# Interface mutations in a minibinder against an antitoxin

The target is an antitoxin.

Target sequence: MDAITYTQARKNFTQTMNNVCENHSPIIITRQNASPVVMMSLEDYNGVEETLYLLRSPKNAEHITKALQDLKDKKYTERKLIEK

Starting minibinder sequence: SSEEIIEELRELLEEIEELLEKLEKKIKKSKDPKSNAALAKFVRRLKIALSLISFIVKQHSKHGGSDEGEEVLKELLELAKVIKKVVQELLKSQ

Predicted starting complex, target first:
């Protein structure tokens, strides 16, 4: 995860926010004598939070895995199912 | 101990990063854009999650352990094990 200083973030705040959103890459903002913070897009935060919440349950993790696998295979299977 | 959990977690995060790179490369070679989009989004979210976990691990190793900090590290370790299992299963289907 990349890091920039508070001074660098302040100078280029709009560009920093745009880069974080466009690149889907969180950034650490460091401050003297203060805790560092993370900037990330709200979209990415919500997506990561939802994903990690679901993955904490082994049953949900299996469900997500199967859903993603089934999406990949769906094109070849749908033609057969329709004829039946 | 917290130090043992941190080391195990670091090793596991490195393994998952390698697996995600393999999976991402296979996604780019695939010719099915709809399944690629959903899987690519999932991989991107996992990569962000791993970078956040890695940062949390770094913070705990700098400040030493506490009972609350150790419990967070234990939870992150279990989560990383689930992530590894999911990524391994997705790789097998590629």
């Amino acid at each position: 995860m990349d890091a920039i200083t508070y001074t660098q973030a302040r100078k280029n705040f709009t560009q920093t926010m745009n880069n974080v959103c466009e690149n889907h890459s969180p950034i650490i903002i460091t401050r003297q004598n203060a805790s560092p913070v993370v900037m990330m897009s709200l979209e990415d935060y919500n997506g990561v939070e939802e994903t990690l919440y679901l993955l904490r349950s082994p049953k949900n993790a299996e469900h997500i895995t199967k859903a993603l696998q089934d999406l990949k295979d769906k094109k070849y299977t749908e033609r057969k199912l329709i004829e039946k | 101990s917290s130090e043992e959990i941190i080391e195990e977690l670091r090793e596991l995060l490195e393994e998952i990063e390698e697996l995600l790179e393999k999976l991402e490369k296979k996604i780019k070679k695939s010719k099915d854009p709809k399944s690629n989009a959903a899987l690519a989004k999932f991989v991107r979210r996992l990569k962000i999650a791993l970078s956040l976990i890695s940062f949390i691990v770094k913070q705990h190793s700098k400040h030493g352990g506490s009972d609350e900090g150790e419990e967070v590290l234990k939870e992150l370790l279990e989560l990383a094990k689930v992530i590894k299992k999911v990524v391994q299963e997705l790789l097998k289907s590629q």

All structures and mutational effects described here are computed predictions, and none comes from an experiment.

## Step 1: Leu39Phe/Phe55Met/Val86His

The binder mutations Leu39Phe/Phe55Met/Val86His are predicted to be damaging. Each side chain nevertheless gains contacts: in helix 2, Phe39 lies against target Leu68 and Lys72 and Met55 reaches target Val38 as well as Ile28, while His86 in helix 3 hydrogen-bonds to target Thr65. However, binder Phe42, Arg44 and Leu79 lose interactions with target Ile64, His24 and Leu55, respectively. The added bulk may unsettle the existing fit.

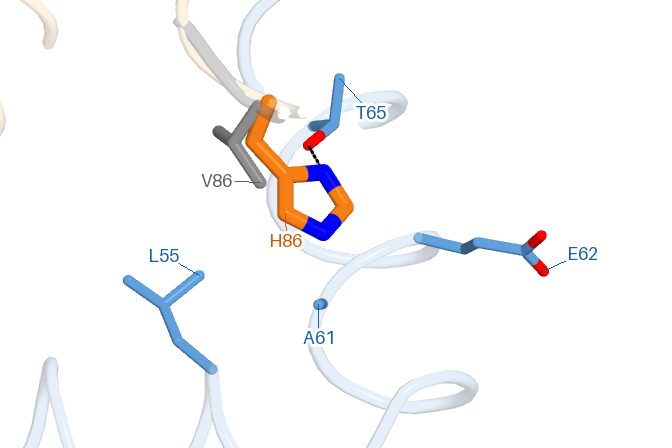
Val86His near target Leu55, Ala61 and Thr65, with the old side chain in gray, the new one in orange and target residues in blue. Dashes in these pictures mark polar contacts in a single prediction; the description keeps to bonds found in a majority of the models.

## Step 2: Leu39Phe

On its own, Leu39Phe is also predicted to be damaging relative to the starting design. Leucine only grazes target Leu68, whereas phenylalanine packs against both Leu68 and Lys72. These contacts do not explain the decline, but they show that touching more of the target need not improve a design.

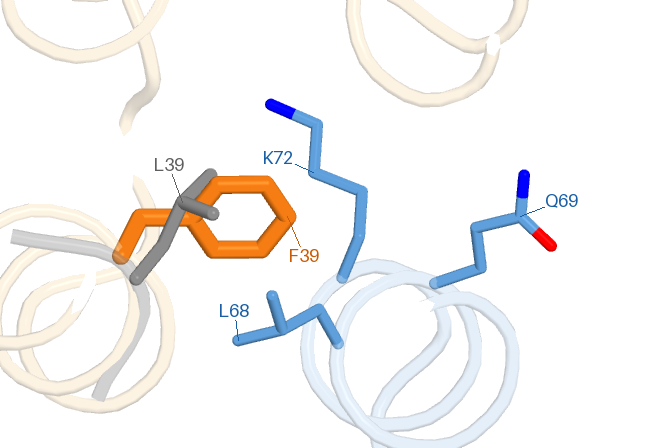
Leu39Phe beside target Leu68, Gln69 and Lys72.

## Step 3: Asp32Asn

Asp32Asn is predicted to be tolerated, with essentially no change, and the starting design remains the baseline. This binder loop residue trades a glancing contact with target Lys72 for equally faint ones with Leu71, Lys74 and Tyr76. Its negative charge appears to matter little here.

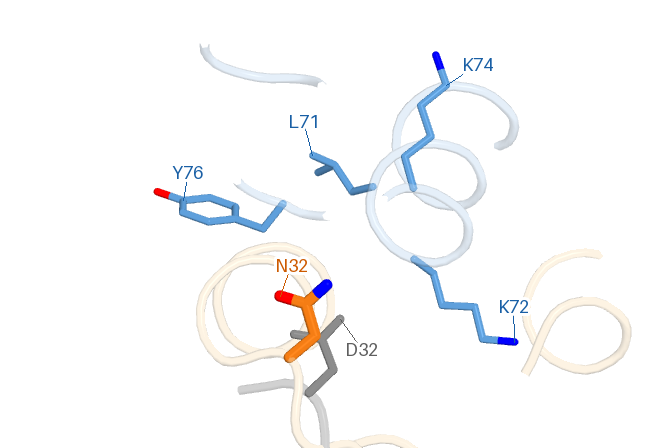
Asp32Asn with target Leu71, Lys72, Lys74 and Tyr76.

## Step 4: Arg45Asn/Lys47Arg/Ala49Gly

Arg45Asn/Lys47Arg/Ala49Gly, in helix 2, is predicted to be advantageous and becomes the baseline. Where Arg45 rests only on target Gly47, Asn45 fits against Gly47, Val48 and Thr51 and hydrogen-bonds to Thr51. A short amide plausibly suits this close approach to the target helix, although its effect is not isolated. Binder position 47 has no stable target contact before or after. Gly49 gives up alanine's packing against target Leu52, and binder Ser93 loses its backbone hydrogen bond with target Lys72.

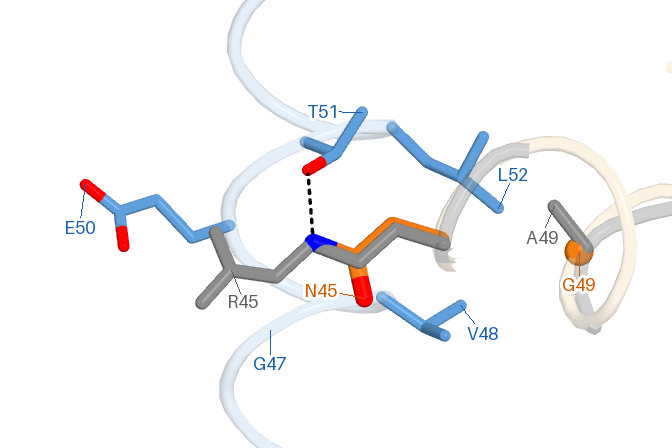
Arg45Asn/Ala49Gly facing target Gly47, Val48, Thr51 and Leu52.

## Step 5: Ala38Ser/Leu52Asn/Phe55Ala

Ala38Ser/Leu52Asn/Phe55Ala is predicted to be severely damaging, and no reliable complex is obtained. In the baseline, binder Leu52 covers target Met1 and Met40, Phe55 meets target Ile28, and Ala38 skims target Leu68 and Leu71. A polar residue at 52 and a truncated one at 55 probably strip helix 2 of important hydrophobic packing.

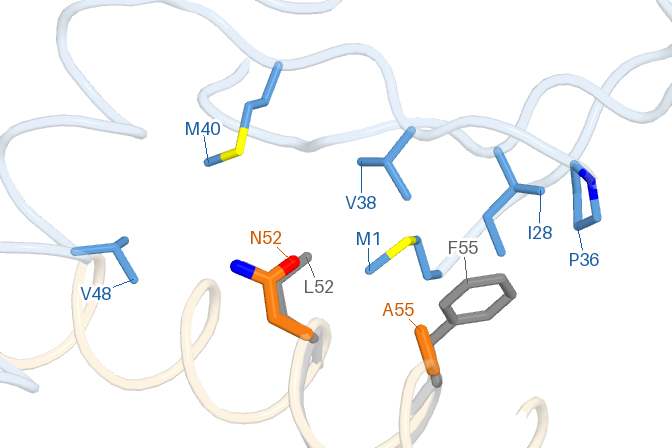
Leu52Asn/Phe55Ala, superimposed on the baseline pose, near target Met1, Ile28 and Met40.

## Step 6: Asp32Gln/Asn45Ile/Phe55Tyr

A damaging effect is predicted for Asp32Gln/Asn45Ile/Phe55Tyr. Ile45 preserves the packing against target Gly47, Val48 and Thr51, but its side chain cannot hydrogen-bond. Tyr55 leaves target Ile28 and merely brushes Pro36, while Gln32 comes just within reach of target Lys72. Binder Phe42 also loses target Leu55, and Arg44 its hydrogen bond to target His24. Any of these losses could contribute.

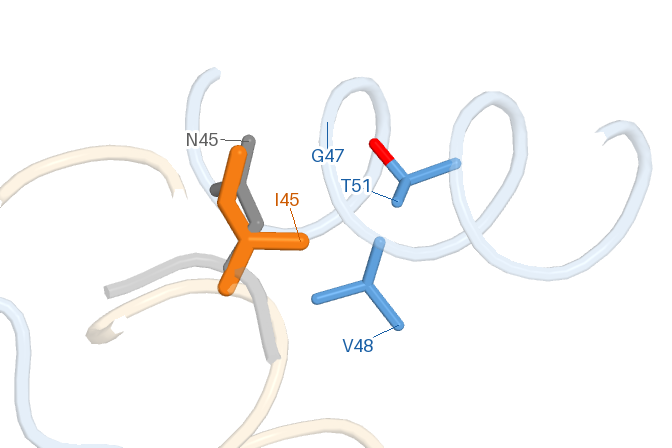
Asn45Ile against target Gly47, Val48 and Thr51.

## Step 7: Phe42Ile/Leu46Tyr/Ile48His

The helix 2 combination Phe42Ile/Leu46Tyr/Ile48His is predicted to be highly damaging, leaving the binder's placement uncertain. Baseline Phe42 spans target Thr51, Leu55, Ile64 and Leu68, and Ile48 sits on target Pro26, Asp44 and Val48. Shrinking the former and making the latter polar may disrupt this largely nonpolar surface. Tyrosine may also be too large where Leu46 lightly touches target Thr51 and Leu55.

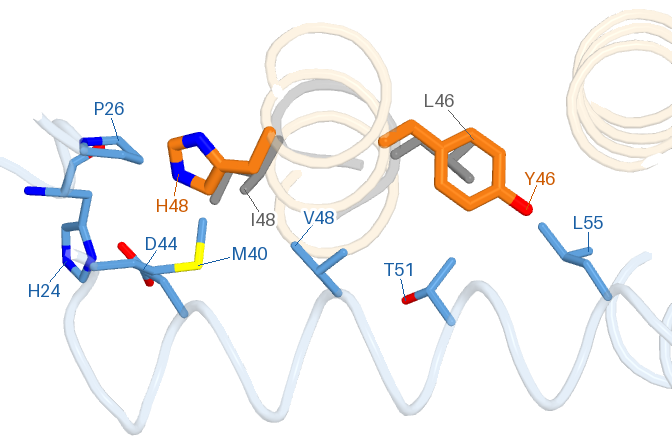
Leu46Tyr/Ile48His with target Pro26, Asp44, Val48, Thr51 and Leu55.

## Step 8: Leu39Gln/Ser93Val/Gln94Arg

Leu39Gln/Ser93Val/Gln94Arg is predicted to be strongly damaging. At the binder's C terminus, Val93 retains target Gln69 and adds packing and a backbone hydrogen bond with Lys72. Arg94, however, loses the hydrogen bond that glutamine makes to that lysine and brings a like charge near it. Position 39 remains marginal, and binder Phe42 separates from target Leu55. Charge repulsion and looser central packing are both possible causes.

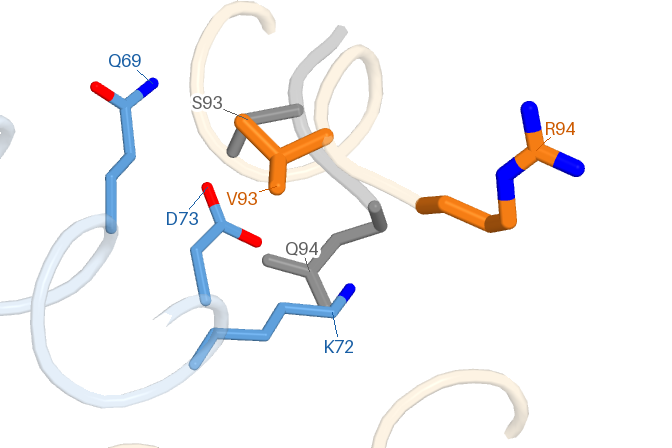
Ser93Val/Gln94Arg beside target Gln69, Lys72 and Asp73.

## Step 9: Ser35Val/Leu79Ile/Val86Ala

For Ser35Val/Leu79Ile/Val86Ala, the predicted effect is severely damaging. In helix 3, the β-branched Ile79 fails to reproduce leucine's packing against target Leu52 and Leu55, and Ala86 loses valine's contact with target Ala61. Further along, binder Glu89, Leu90 and Ser93 lose interactions with target Thr65 or Gln69. New contacts, including Val35 with target Lys72 and Ile83 with target Leu55, apparently cannot compensate for a poorly seated helix.

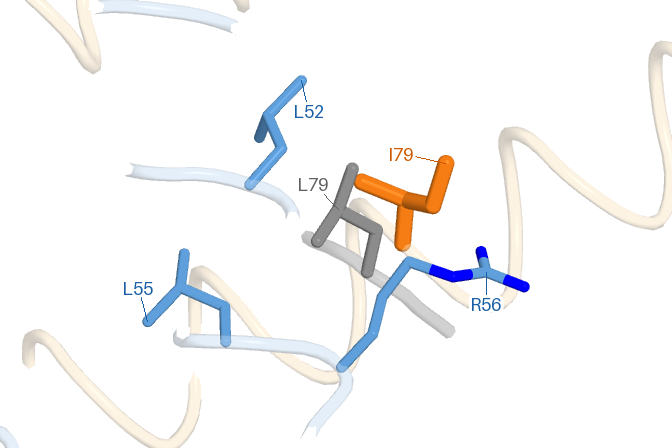
Leu79Ile near target Leu52, Leu55 and Arg56.

## Step 10: Asp32Glu/Gln88Lys/Glu89Lys

Asp32Glu/Gln88Lys/Glu89Lys is predicted to be advantageous and is carried forward. In helix 3, Lys89 lies against target Thr65, replacing the backbone hydrogen bond between Glu89 and target Gln69. Glu32 only grazes target Lys72, Lys88 makes no lasting contact, and binder Val86 loosens from target Ala61. The added positive charge might complement nearby target Glu62, but no salt bridge appears, and the contacts do not clearly explain the gain.

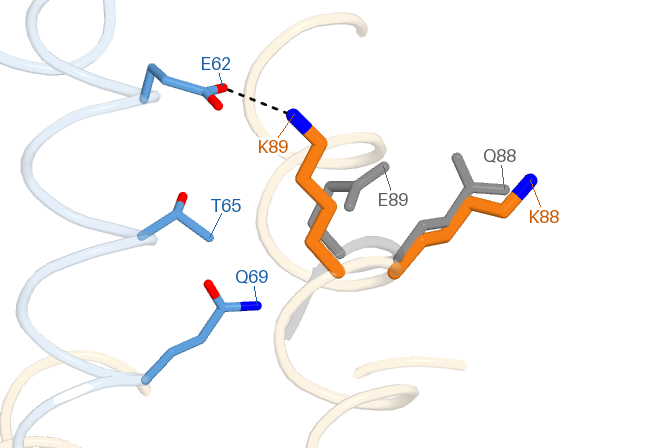
Gln88Lys/Glu89Lys with target Glu62, Thr65 and Gln69.

## Step 11: Glu32Gln/Lys89Leu/Leu90Ala

Against the new baseline, Glu32Gln/Lys89Leu/Leu90Ala is predicted to be highly damaging. Leu89 still meets target Thr65, and Gln32 gives up only a faint contact. Ala90, however, loses leucine's packing against target Thr65 and Leu68. Binder Phe42 also disengages from target Leu55 and Leu68, and Ser93 from target Gln69, suggesting that Leu90 helps support the surrounding interface.

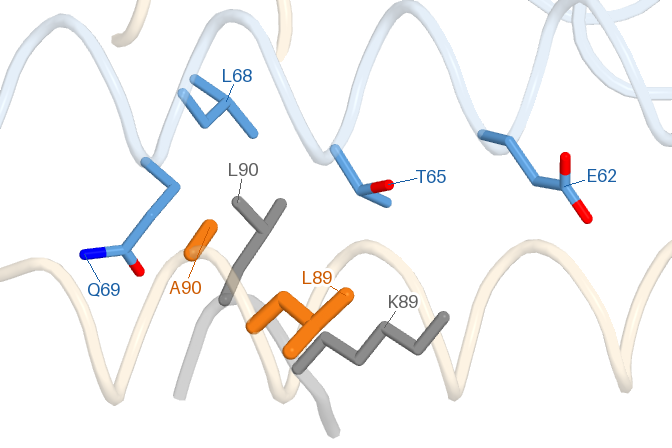
Lys89Leu/Leu90Ala facing target Thr65, Leu68 and Gln69.

## Step 12: Ile48Val/Leu52Ile/Glu75Lys

Ile48Val/Leu52Ile/Glu75Lys is predicted to be strongly damaging. Val48 keeps the same partners, while binder residue 52 shifts from target Met1 to Met40. Binder Asn45 loses target Val48, although Arg44 gains a salt bridge with target Glu43. Lys75 lacks glutamate's slight contact with target Arg56 and may be repelled by it. These modest changes only partly account for so large an effect.

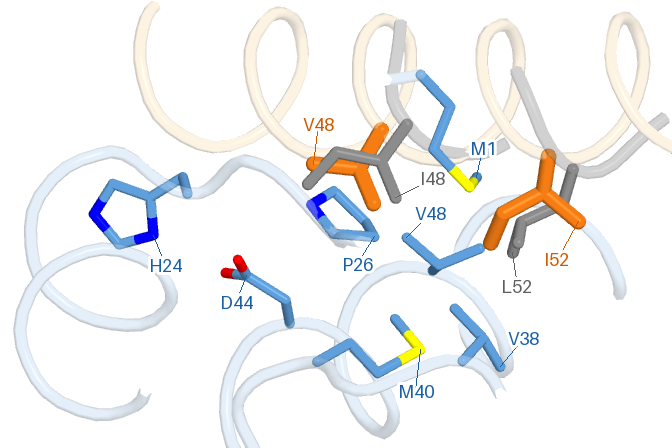
Ile48Val/Leu52Ile among target Met1, Pro26, Met40, Asp44 and Val48.

## Step 13: Leu39Arg/Leu46Asn/Leu79Gln

A severely damaging outcome is predicted for Leu39Arg/Leu46Asn/Leu79Gln, with no dependable binding mode. Baseline Leu39 and Leu46 touch the target only lightly, whereas Leu79 nestles against target Leu52 and Leu55. Glutamine is probably a poor match for that nonpolar patch, and replacing all three leucines with polar residues could also destabilize the binder's fold.

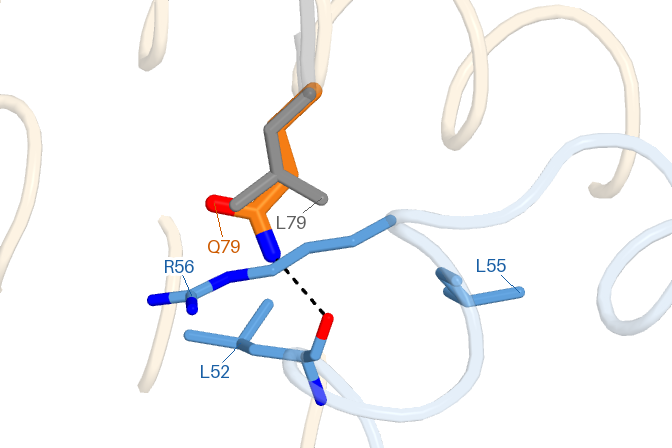
Leu79Gln beside target Leu52, Leu55 and Arg56.

## Step 14: Arg44His/Glu75Leu/Val86Arg

Arg44His/Glu75Leu/Val86Arg is predicted to be highly damaging, and the binder cannot be placed with confidence. In the baseline, Arg44 hydrogen-bonds to target His24, Glu75 lies near target Arg56, and Val86 faces target Leu55, Ala61 and Thr65. Arginine may not fit the space that valine occupies, and the other mutations may remove polar complementarity.

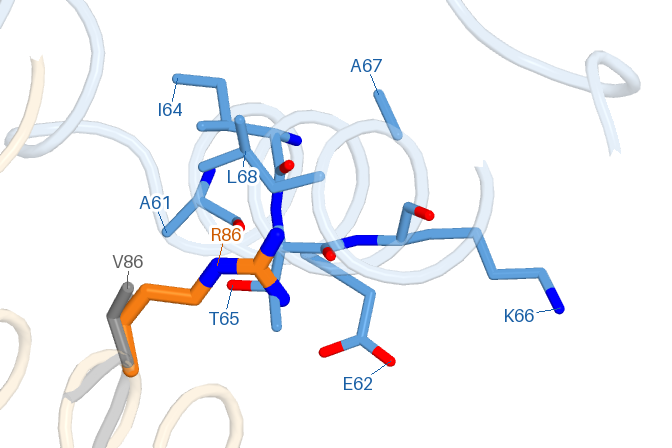
Val86Arg, superimposed on the baseline pose, near target Ala61, Ile64 and Thr65.

## Step 15: Phe55Leu

The single mutation Phe55Leu is predicted to be advantageous and joins the baseline. Phenylalanine at this helix 2 position contacts target Ile28 and Pro36, while leucine keeps Ile28 and exchanges Pro36 for Met1. The gain belongs to this mutation alone, perhaps because a smaller aliphatic side chain fits better between the target's strand and its N-terminal methionine.

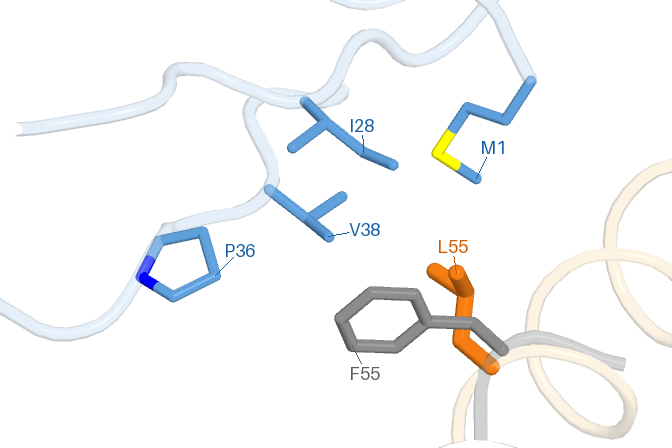
Phe55Leu with target Met1, Ile28, Pro36 and Val38.

## Step 16: Ser35Asp/Leu46Glu/Lys89Tyr

Ser35Asp/Leu46Glu/Lys89Tyr is predicted to be severely damaging and yields no trustworthy complex. Baseline Ser35 rests on target Leu71, Leu46 borders target Thr51 and Leu55, and Lys89 contacts target Thr65. Carboxylates are costly to remove from water, which may disfavor them beside these leucines. A contribution from the bulky Tyr89 cannot be excluded.

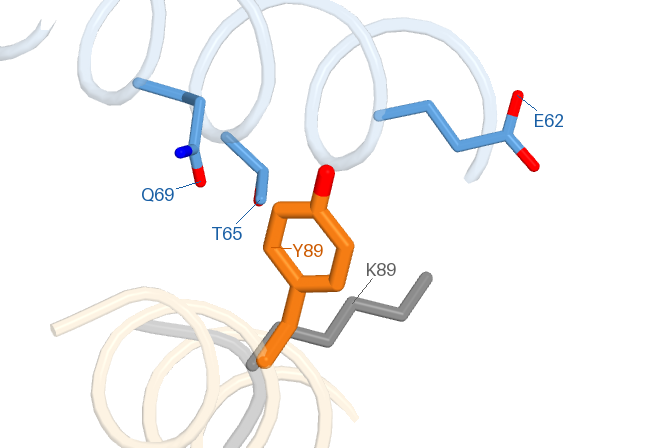
Lys89Tyr near target Glu62, Thr65 and Gln69.

## Final design: Asp32Glu/Arg45Asn/Lys47Arg/Ala49Gly/Phe55Leu/Gln88Lys/Glu89Lys

The best design combines steps 4, 10 and 15. It is predicted to be far better than the starting design, and its interface is modelled with confidence.

Final sequence: SSEEIIEELRELLEEIEELLEKLEKKIKKSKEPKSNAALAKFVRNLRIGLSLISLIVKQHSKHGGSDEGEEVLKELLELAKVIKKVVKKLLKSQ

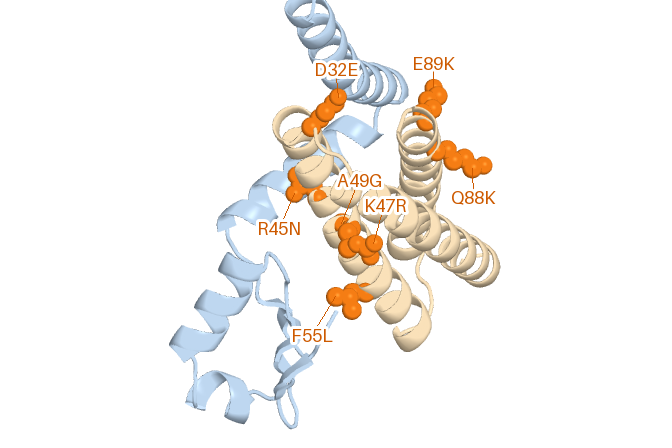
The final complex, with the target in pale blue, the binder in pale orange and the mutated side chains as orange spheres.

The predictions favor a hydrophobic face built from binder helices 2 and 3. An aromatic Phe42 spans target Thr51, Leu55, Ile64 and Leu68, with Leu79 on target Leu52 and Leu55 and Leu90 on target Thr65 and Leu68. Compact valines at binder positions 82 and 86 fill in against target Leu55 and Ala61. Aliphatic side chains also suit binder position 48, on target Pro26 and Val48, and position 55, where leucine on target Met1 and Ile28 is the only individually demonstrated improvement.

Around this face, the favored design places Asn45 and Arg44 in hydrogen bonds with target Thr51 and His24, respectively, and Glu75 in a salt bridge with target Arg56. Binder Lys89 lies against target Thr65, and small serines at 35 and 93 meet target Leu71 and Gln69.

The predictions disfavor phenylalanine at binder position 39. They also disfavor combinations that shrink residues 42 or 90, enlarge 86, remove the amide at 45 or the acid at 75, or put polar side chains at 46, 48, 52 or 79, although these effects are inferred from grouped mutations.